# A minibinder for DOPA 4,5-dioxygenase

The target is a fungal DOPA 4,5-dioxygenase from Dikarya. Its binding site consists mainly of a long loop, neighboring strands and a short helix near the C-terminus.

Target sequence: MSYRKYTHLDPLPTTFDTSSTLPEGTNPDGKSLANDQTRASQSPWYEKYDQPFLTNGSRSDNVFDFHIYYNLGSKTQVEHAKKLHERIRREFPELRLYKIWDRAVGPHPIAMFEVNVFTPVQVGALLGFLVAYRGPLSVLVHPNTSDALRDHTERATWMGTPIPLITEFLEADH

Starting binder, 66 residues: PDYEKYKDGPKYLRVLKKYLKRYYKEKGIEFDEKEFEELADLVSFDDDDEFSGLLSYYLAKYWAAN

Structure prediction before any mutation:
């Protein structure tokens, strides 16, 4: 097979602290479920990512990449991409942002630019900003793990119309 | 990200052909391999504009079919 489709997701962790009983009722709105407030600490997912994400020292220290695509043949999209690129540099100077590509590179079949994020707060902030301001531009959000093909396929999230990635470039070197 | 590693001439064109065949098949459109080989023979690996043109030509046909 010249490429693979990933149809399986990683299972949930088999170990978890279940020492407290979940409440059986709802909150005062009568609809949302009441949650256990006796947990000793908040989820570590608020502060940092863990497996399967790559951490510093592997290939890169970024946990997610955002790719913002634009149609090079559309004056409107080109103009918006340039404005958005500058605004992200100004709004989020702590993020790593690359030049705007005006051609296909690697698995990306059309023009785009890339933004790297490093923490859960940054992922949430950039996601919200792009929901509001991406305009007509499609956005790929993918993690960085040891499996780049899965990261760009079954682990990917899209805003707007998905772009058909050249995932054949990401197939194993075997 | 180091995108230069994907510019290995003959591999590059083989991967591109494999990709285009997959997407044309998904649309139920026949992929003209002879045409691709003829057009690809005219593309310089060092000329990003020629590669982008080749890819854009086939993607336009792909998206226009549906």
């Amino acid at each position: 097979m010249s490429y693979r489709k990933y149809t399986h997701l990683d299972p949930l962790p088999t170990t978890f602290d279940t020492s407290s009983t979940l409440p059986e009722g709802t909150n005062p709105d009568g609809k949302s479920l009441a949650n256990d407030q006796t947990r000793a600490s908040q989820s570590p997912w608020y502060e940092k990512y863990d497996q399967p994400f790559l951490t510093n020292g592997s290939r890169s220290d970024n946990v997610f990449d955002f790719h913002i695509y634009y149609n090079l043949g559309s004056k409107t999209q080109v103009e918006h991409a340039k404005k958005l690129h500058e605004r992200i540099r100004r709004e989020f100077p702590e993020l790593r942002l690359y030049k705007i590509w005006d051609r296909a590179v690697g698995p990306h079949p059309i023009a785009m630019f890339e933004v790297n994020v490093f923490t859960p707060v940054q992922v949430g902030a950039l996601l919200g900003f792009l929901v509001a301001y991406r305009g007509p531009l499609s956005v790929l959000v993918h993690p960085n793990t040891s499996d780049a093909l899965r990261d760009h396929t079954e682990r990917a999230t899209w805003m707007g119309t998905p772009i058909p990635l050249i995932t054949e470039f990401l197939e194993a070197d075997h | 990200p180091d995108y230069e590693k994907y510019k290995d001439g003959p591999k590059y064109l083989r991967v591109l052909k494999k990709y285009l065949k997959r997407y044309y098949k998904e649309k139920g459109i026949e992929f003209d391999e002879k045409e691709f080989e003829e057009l690809a023979d005219l593309v310089s690996f060092d000329d990003d504009d020629e590669f982008s043109g080749l890819l854009s030509y086939y993607l336009a046909k792909y998206w226009a079919a549906n």

All structures and binding changes here are computed predictions, not laboratory measurements. Each step makes one swap in the working design, the highest-ranked variant so far.

## Helix 3 and the far end of helix 1

Problem: What does Asp49Tyr, early in the binder's helix 3, do?

Solution: It is predicted to improve binding. Asp49 has no lasting partner, whereas tyrosine packs against and hydrogen-bonds to target Asp102 and Arg103, probably thanks to its longer reach. Binder Ser52 also settles against that arginine. Tyr49 joins the working design.

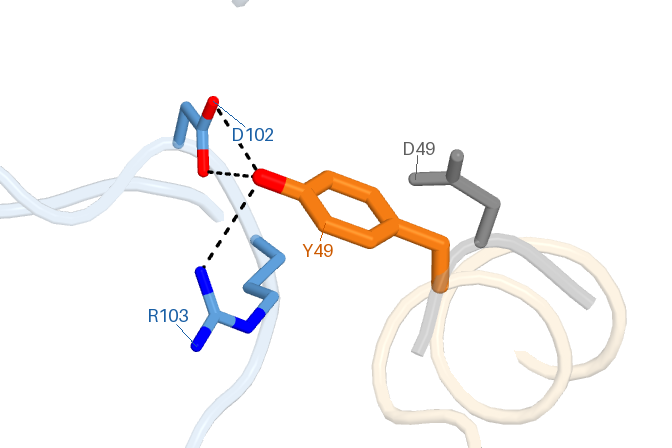
Asp49Tyr beside target Asp102 and Arg103, with the old side chain gray, the new one orange and target residues blue. The close-ups each come from a single predicted structure, whose polar contacts are dashed; the text counts only contacts that most of the models share.

Problem: How does the same swap fare next door, as Asp48Tyr?

Solution: It is predicted to impair binding. The ring touches target Arg103, Ala104 and Val105 and hydrogen-bonds to the Ala104 backbone, but the salt bridge to Arg103 disappears. Binder Tyr3 also loses its hydrogen bond to target His108. The added packing apparently cannot repay these losses, so Asp48 stays.

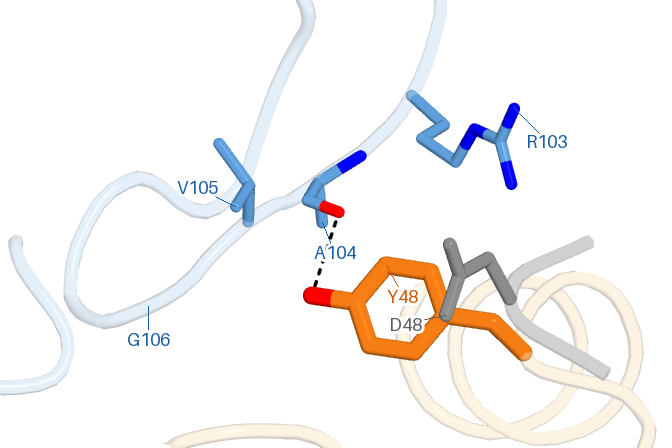
Asp48Tyr with target Arg103, Ala104, Val105 and Gly106.

Problem: What follows from Arg22Thr in helix 1?

Solution: Predicted binding is greatly impaired. Arg22 forms a salt bridge with target Glu168 and hydrogen-bonds to target Thr167 and the Leu165 backbone. Threonine is probably too short to span this gap, and the binder can no longer be placed reliably.

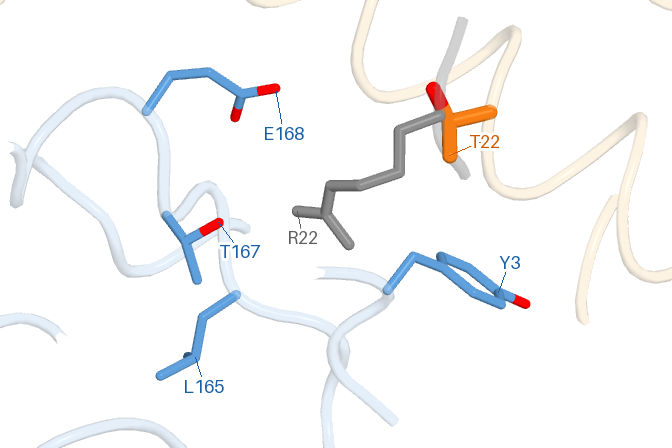
Arg22Thr with target Tyr3, Leu165, Thr167 and Glu168.

Problem: Back in helix 3, what about Asp48His?

Solution: This swap is predicted to impair binding. Histidine gives up the salt bridge to target Arg103 and finds no stable substitute, while binder Tyr49 loses its hydrogen bond to target Asp102. Both replacements of Asp48 suggest that its negative charge matters.

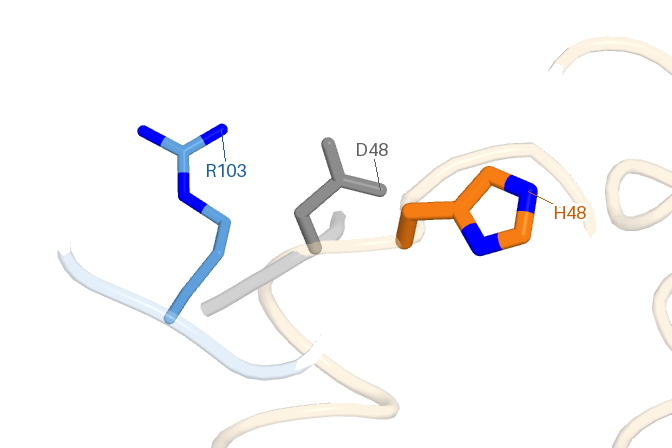
Asp48His with target Arg103.

Problem: How does Arg22Gln compare with the working design?

Solution: It is predicted to impair binding severely, leaving no trustworthy model of the complex. Glutamine can donate hydrogen bonds, but it is neutral and shorter than arginine, so it probably cannot maintain the links to target Leu165, Thr167 and Glu168.

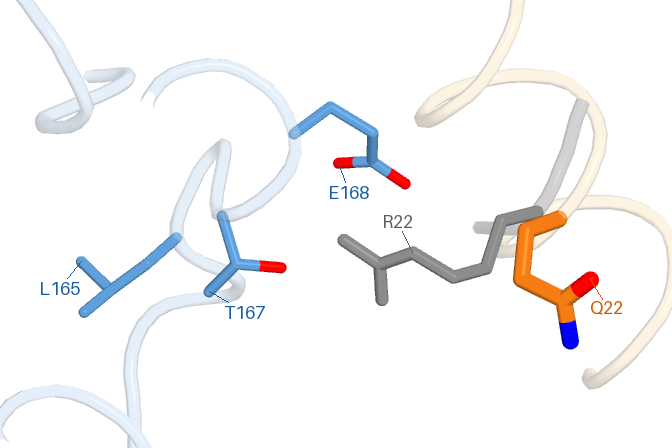
Arg22Gln laid onto the earlier design's pose, with target Leu165, Thr167 and Glu168.

Problem: What happens with an aromatic ring there, Arg22Tyr?

Solution: Predicted binding is about unchanged. Arginine's polar links vanish, but the new ring and binder Tyr19 both rest against target Tyr3. Binder Lys18 moves its salt bridge from target Glu171 to Glu168, and binder Tyr6 hydrogen-bonds to the target Phe169 backbone. These gains may offset the loss. The working design keeps Arg22.

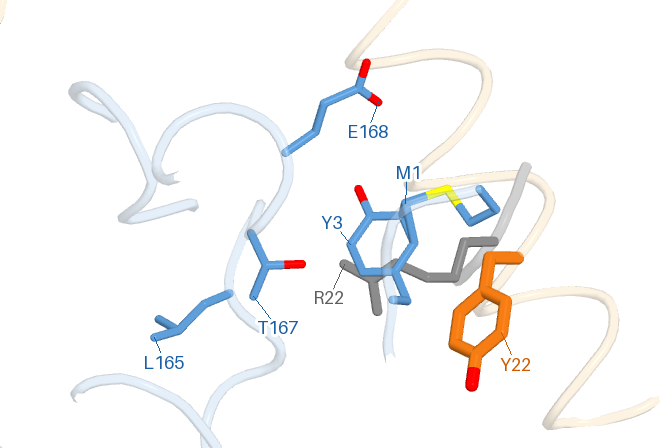
Arg22Tyr with target Tyr3, Leu165, Thr167 and Glu168.

## The middle of helix 3

Problem: What is the effect of Leu55Trp?

Solution: It is predicted to impair binding sharply. Leu55 lies against target Pro109, and with tryptophan no dependable bound arrangement emerges. The double ring may be too bulky for the space leucine fills.

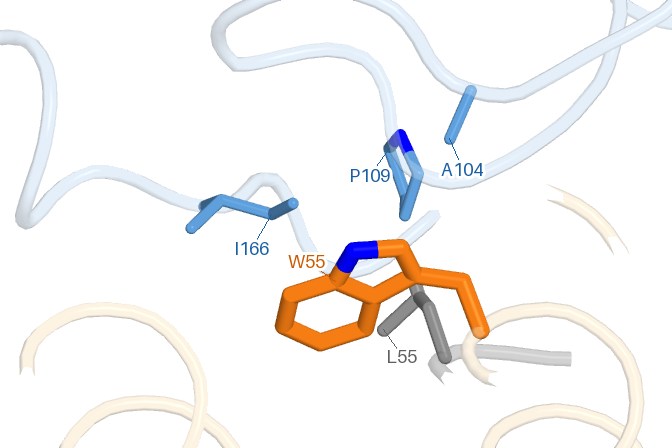
Leu55Trp with target Ala104, Pro109 and Ile166.

Problem: One turn earlier, how does Ser52Leu do?

Solution: Modelled binding is impaired. Leucine touches target Arg103 and Ala104 but cannot make serine's hydrogen bond to the Ala104 backbone. Binder Asp48 also loses its salt bridge to target Arg103, suggesting that the larger side chain disturbs this polar cluster.

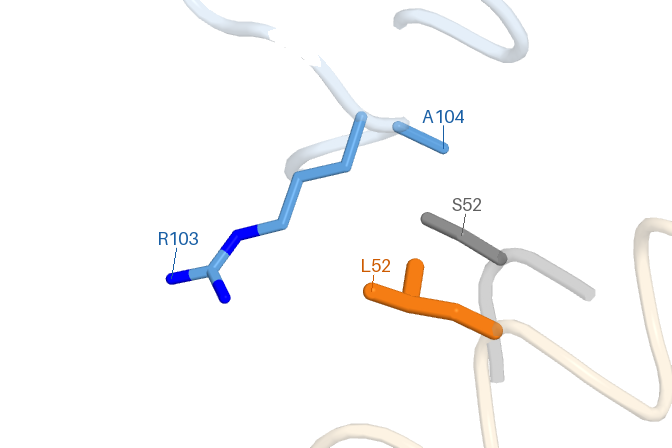
Ser52Leu with target Arg103 and Ala104.

Problem: What does Phe51Leu do?

Solution: It leaves predicted binding essentially level. Neither side chain holds a steady contact with the target in this design, which may explain the tolerance. Phe51 is retained.

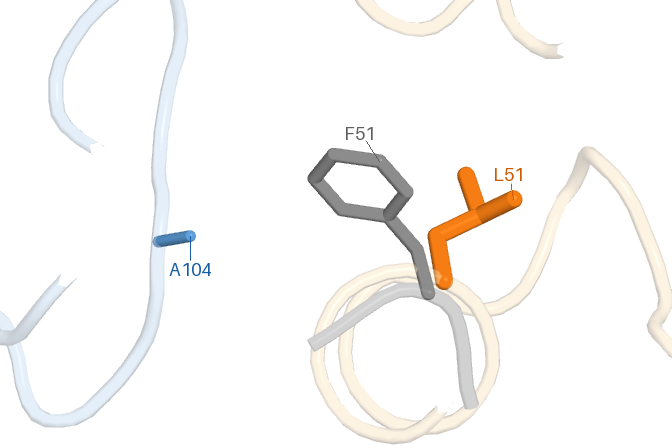
Phe51Leu with target Ala104.

## The center of helix 1 and the binder's ends

Problem: How does helix 1 respond to Tyr19Arg?

Solution: The swap is predicted to impair binding greatly. Tyr19 lies across target Pro164, Leu165, Ile166 and Glu168 and hydrogen-bonds to the Pro164 backbone. With arginine, the binder's placement becomes uncertain. A flexible, charged chain probably suits this largely nonpolar patch poorly.

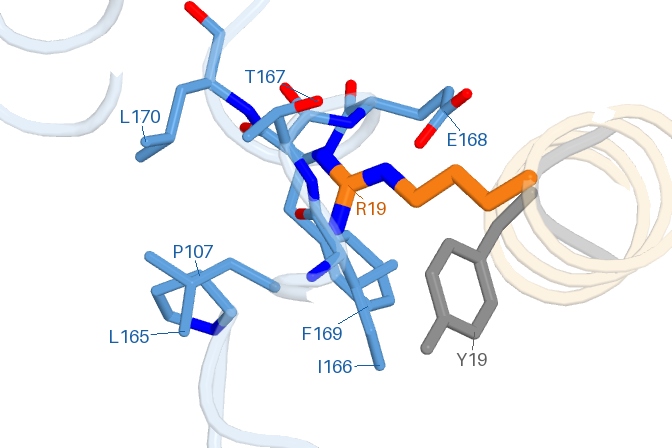
Tyr19Arg laid onto the earlier design's pose, with target residues including Leu165, Ile166 and Glu168.

Problem: And what of Tyr19Phe?

Solution: Predicted binding holds about steady. Phenylalanine covers the same target residues without the hydrogen bond, so the ring seems to matter more than the hydroxyl. Tyr19 remains in the working design.

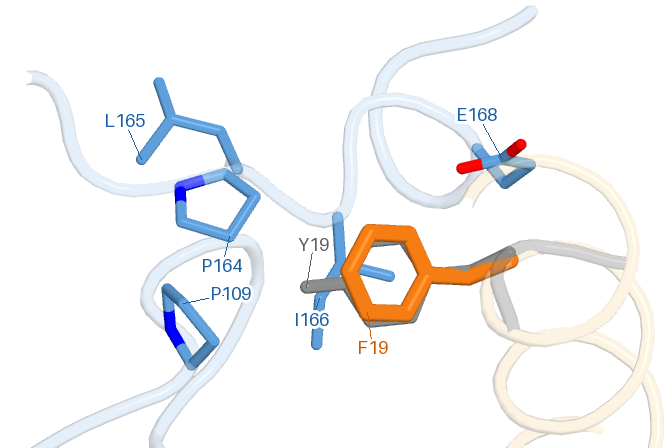
Tyr19Phe with target Pro109, Pro164, Leu165, Ile166 and Glu168.

Problem: What comes of Pro1Leu at the binder's N-terminus?

Solution: It is predicted to impair binding. Proline sits against target Tyr98 and Glu114, while leucine leaves them and only grazes target Pro107 and His152. Proline's compact, rigid ring may help seat this end of the chain.

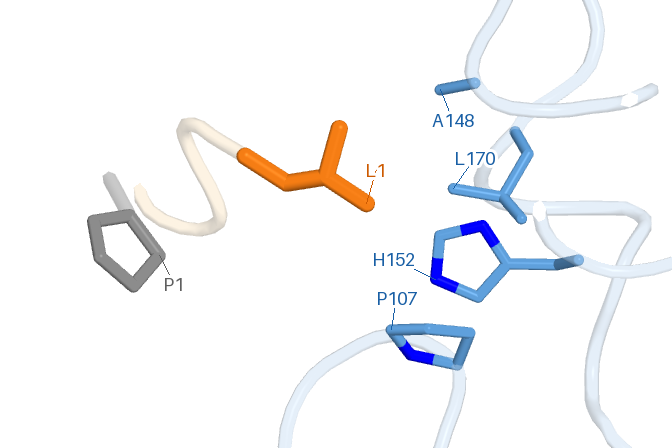
Pro1Leu with the old binder laid onto the new pose, near target Pro107, Ala148, His152 and Leu170.

Problem: Toward the other end, in helix 3, how does Leu59Tyr fare?

Solution: Predicted binding is impaired. Leucine merely brushes target Pro109 and Ile110, whereas tyrosine makes fuller contact with Pro109. The contacts do not explain the decline, and Leu59 stays.

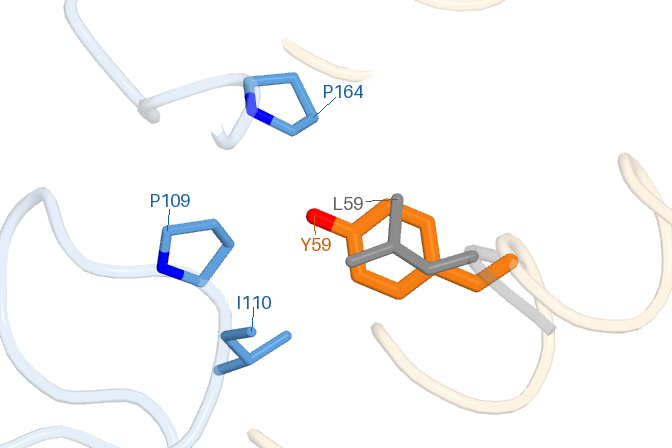
Leu59Tyr with target Pro109, Ile110 and Pro164.

## Helix 1 and the start of helix 3

Problem: What does Leu13Arg do in helix 1?

Solution: It is predicted to improve binding. Neither residue contacts the target consistently, although binder Phe51 now meets target Ala104. The benefit is presumably indirect, perhaps through helix positioning or overall charge. Arg13 is carried forward.

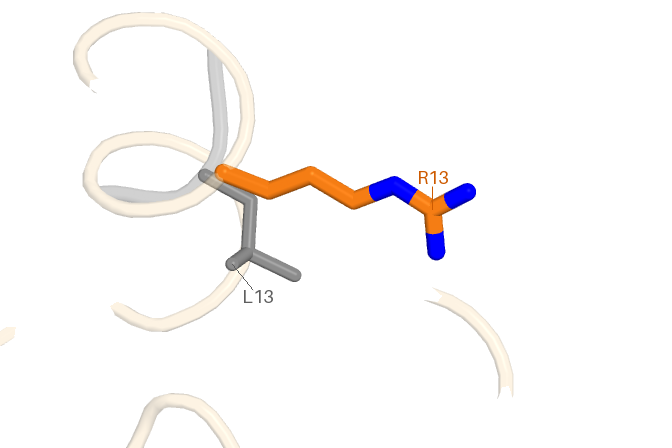
Leu13Arg, with no target residue close enough to be drawn.

Problem: With Arg13 present, what does the reversal Tyr49Asp do?

Solution: The reversal is predicted to impair binding. Tyrosine's packing and hydrogen bonds with target Asp102 and Arg103 shrink to a glancing touch on Arg103, and binder Phe51 leaves target Ala104. This supports the value of Tyr49, which is kept.

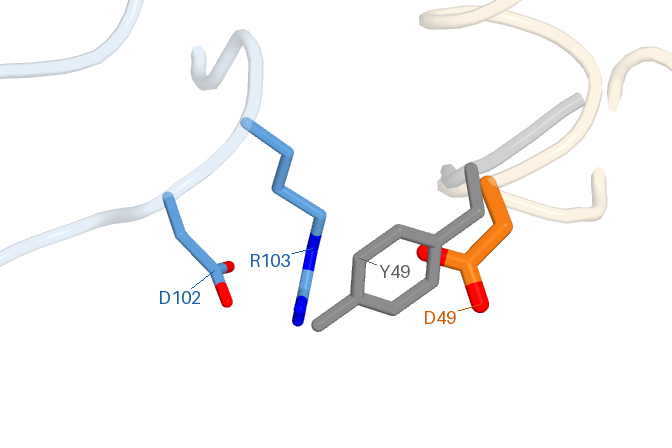
Tyr49Asp with target Asp102 and Arg103.

Problem: How does Tyr12Arg in helix 1 turn out?

Solution: It is predicted to improve binding greatly. Both side chains lean on target Phe169, so contacts alone do not account for the gain. Positive charge may complement the target's nearby acidic residues, Glu168, Glu171 and Asp173, though Arg12 itself forms no salt bridge with them. Arg12 enters the working design.

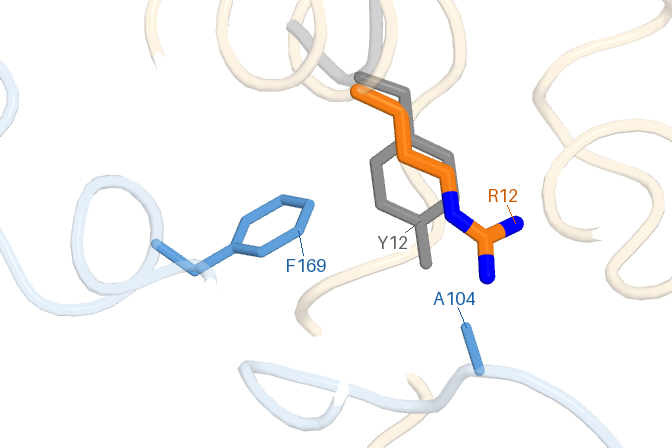
Tyr12Arg with target Ala104 and Phe169.

Problem: What is the result of Tyr19Gln?

Solution: Computed binding is strongly impaired. Glutamine touches target Ile166 and Glu168 and hydrogen-bonds to the backbone of Thr167 and Glu168, but gives up tyrosine's hold on target Pro164 and Leu165. Binder Tyr23 gains a hydrogen bond to that leucine's backbone. The new polar links apparently cannot replace an aromatic face, so Tyr19 stays.

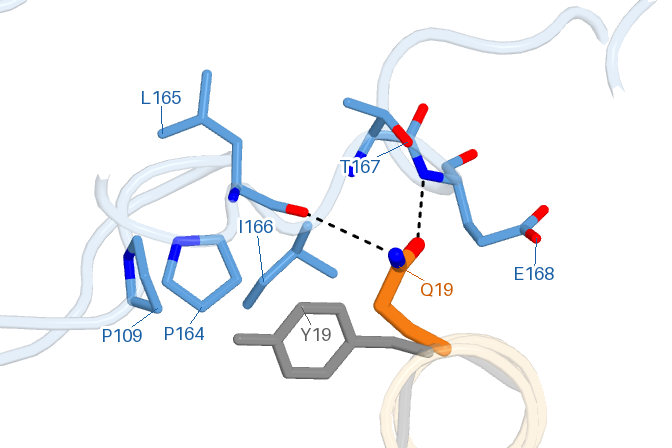
Tyr19Gln with target Pro164, Leu165, Ile166, Thr167 and Glu168.

Problem: What happens with Arg12Gln?

Solution: It is predicted to impair binding. Glutamine still touches target Phe169, and binder Tyr6 and Phe51 gain contacts with target Pro107 and Ile166, respectively. Since tyrosine, glutamine and arginine all reach the same phenylalanine, charge is a plausible source of arginine's advantage. Arg12 is kept.

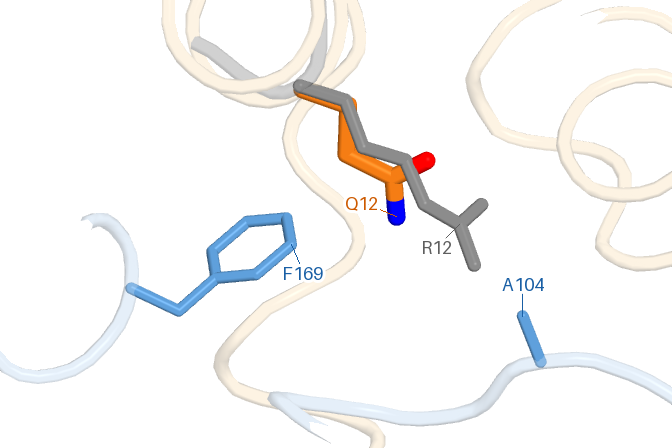
Arg12Gln with target Ala104 and Phe169.

## The whole interface

The highest-ranked design carries Tyr12Arg/Leu13Arg/Asp49Tyr and is predicted to bind far better than the start.

Final sequence: PDYEKYKDGPKRRRVLKKYLKRYYKEKGIEFDEKEFEELADLVSFDDDYEFSGLLSYYLAKYWAAN

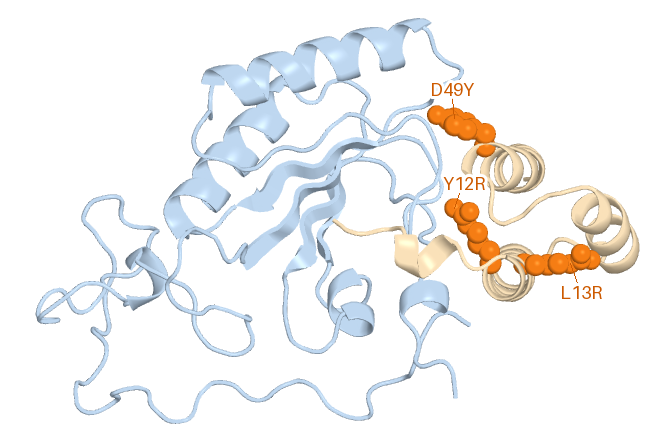
The final complex, with the target pale blue, the binder pale orange and side chains that differ from the start as orange spheres.

Along binder helix 1, the predictions favor an aromatic ring at position 19, covering target Pro164 through Ile166. Position 22 suits either arginine, reaching target Thr167 and Glu168, or tyrosine, resting on target Tyr3. Arginine is preferred at binder positions 12 and 13, possibly for its charge.

Along helix 3, they favor a polar cluster around target Arg103: binder Asp48 for the salt bridge, Tyr49 for packing and hydrogen bonds, and small Ser52 for a backbone hydrogen bond. Leucine is preferred at binder positions 55 and 59, near target Pro109, and proline at position 1, against target Tyr98 and Glu114.

The predictions argue against flexible polar side chains at binder position 19, shorter neutral ones at 22, losing the acid at 48, and adding bulk at 52, 55 or 59. Extra contacts alone do not ensure better predicted binding, especially when they cost an existing salt bridge or aromatic packing.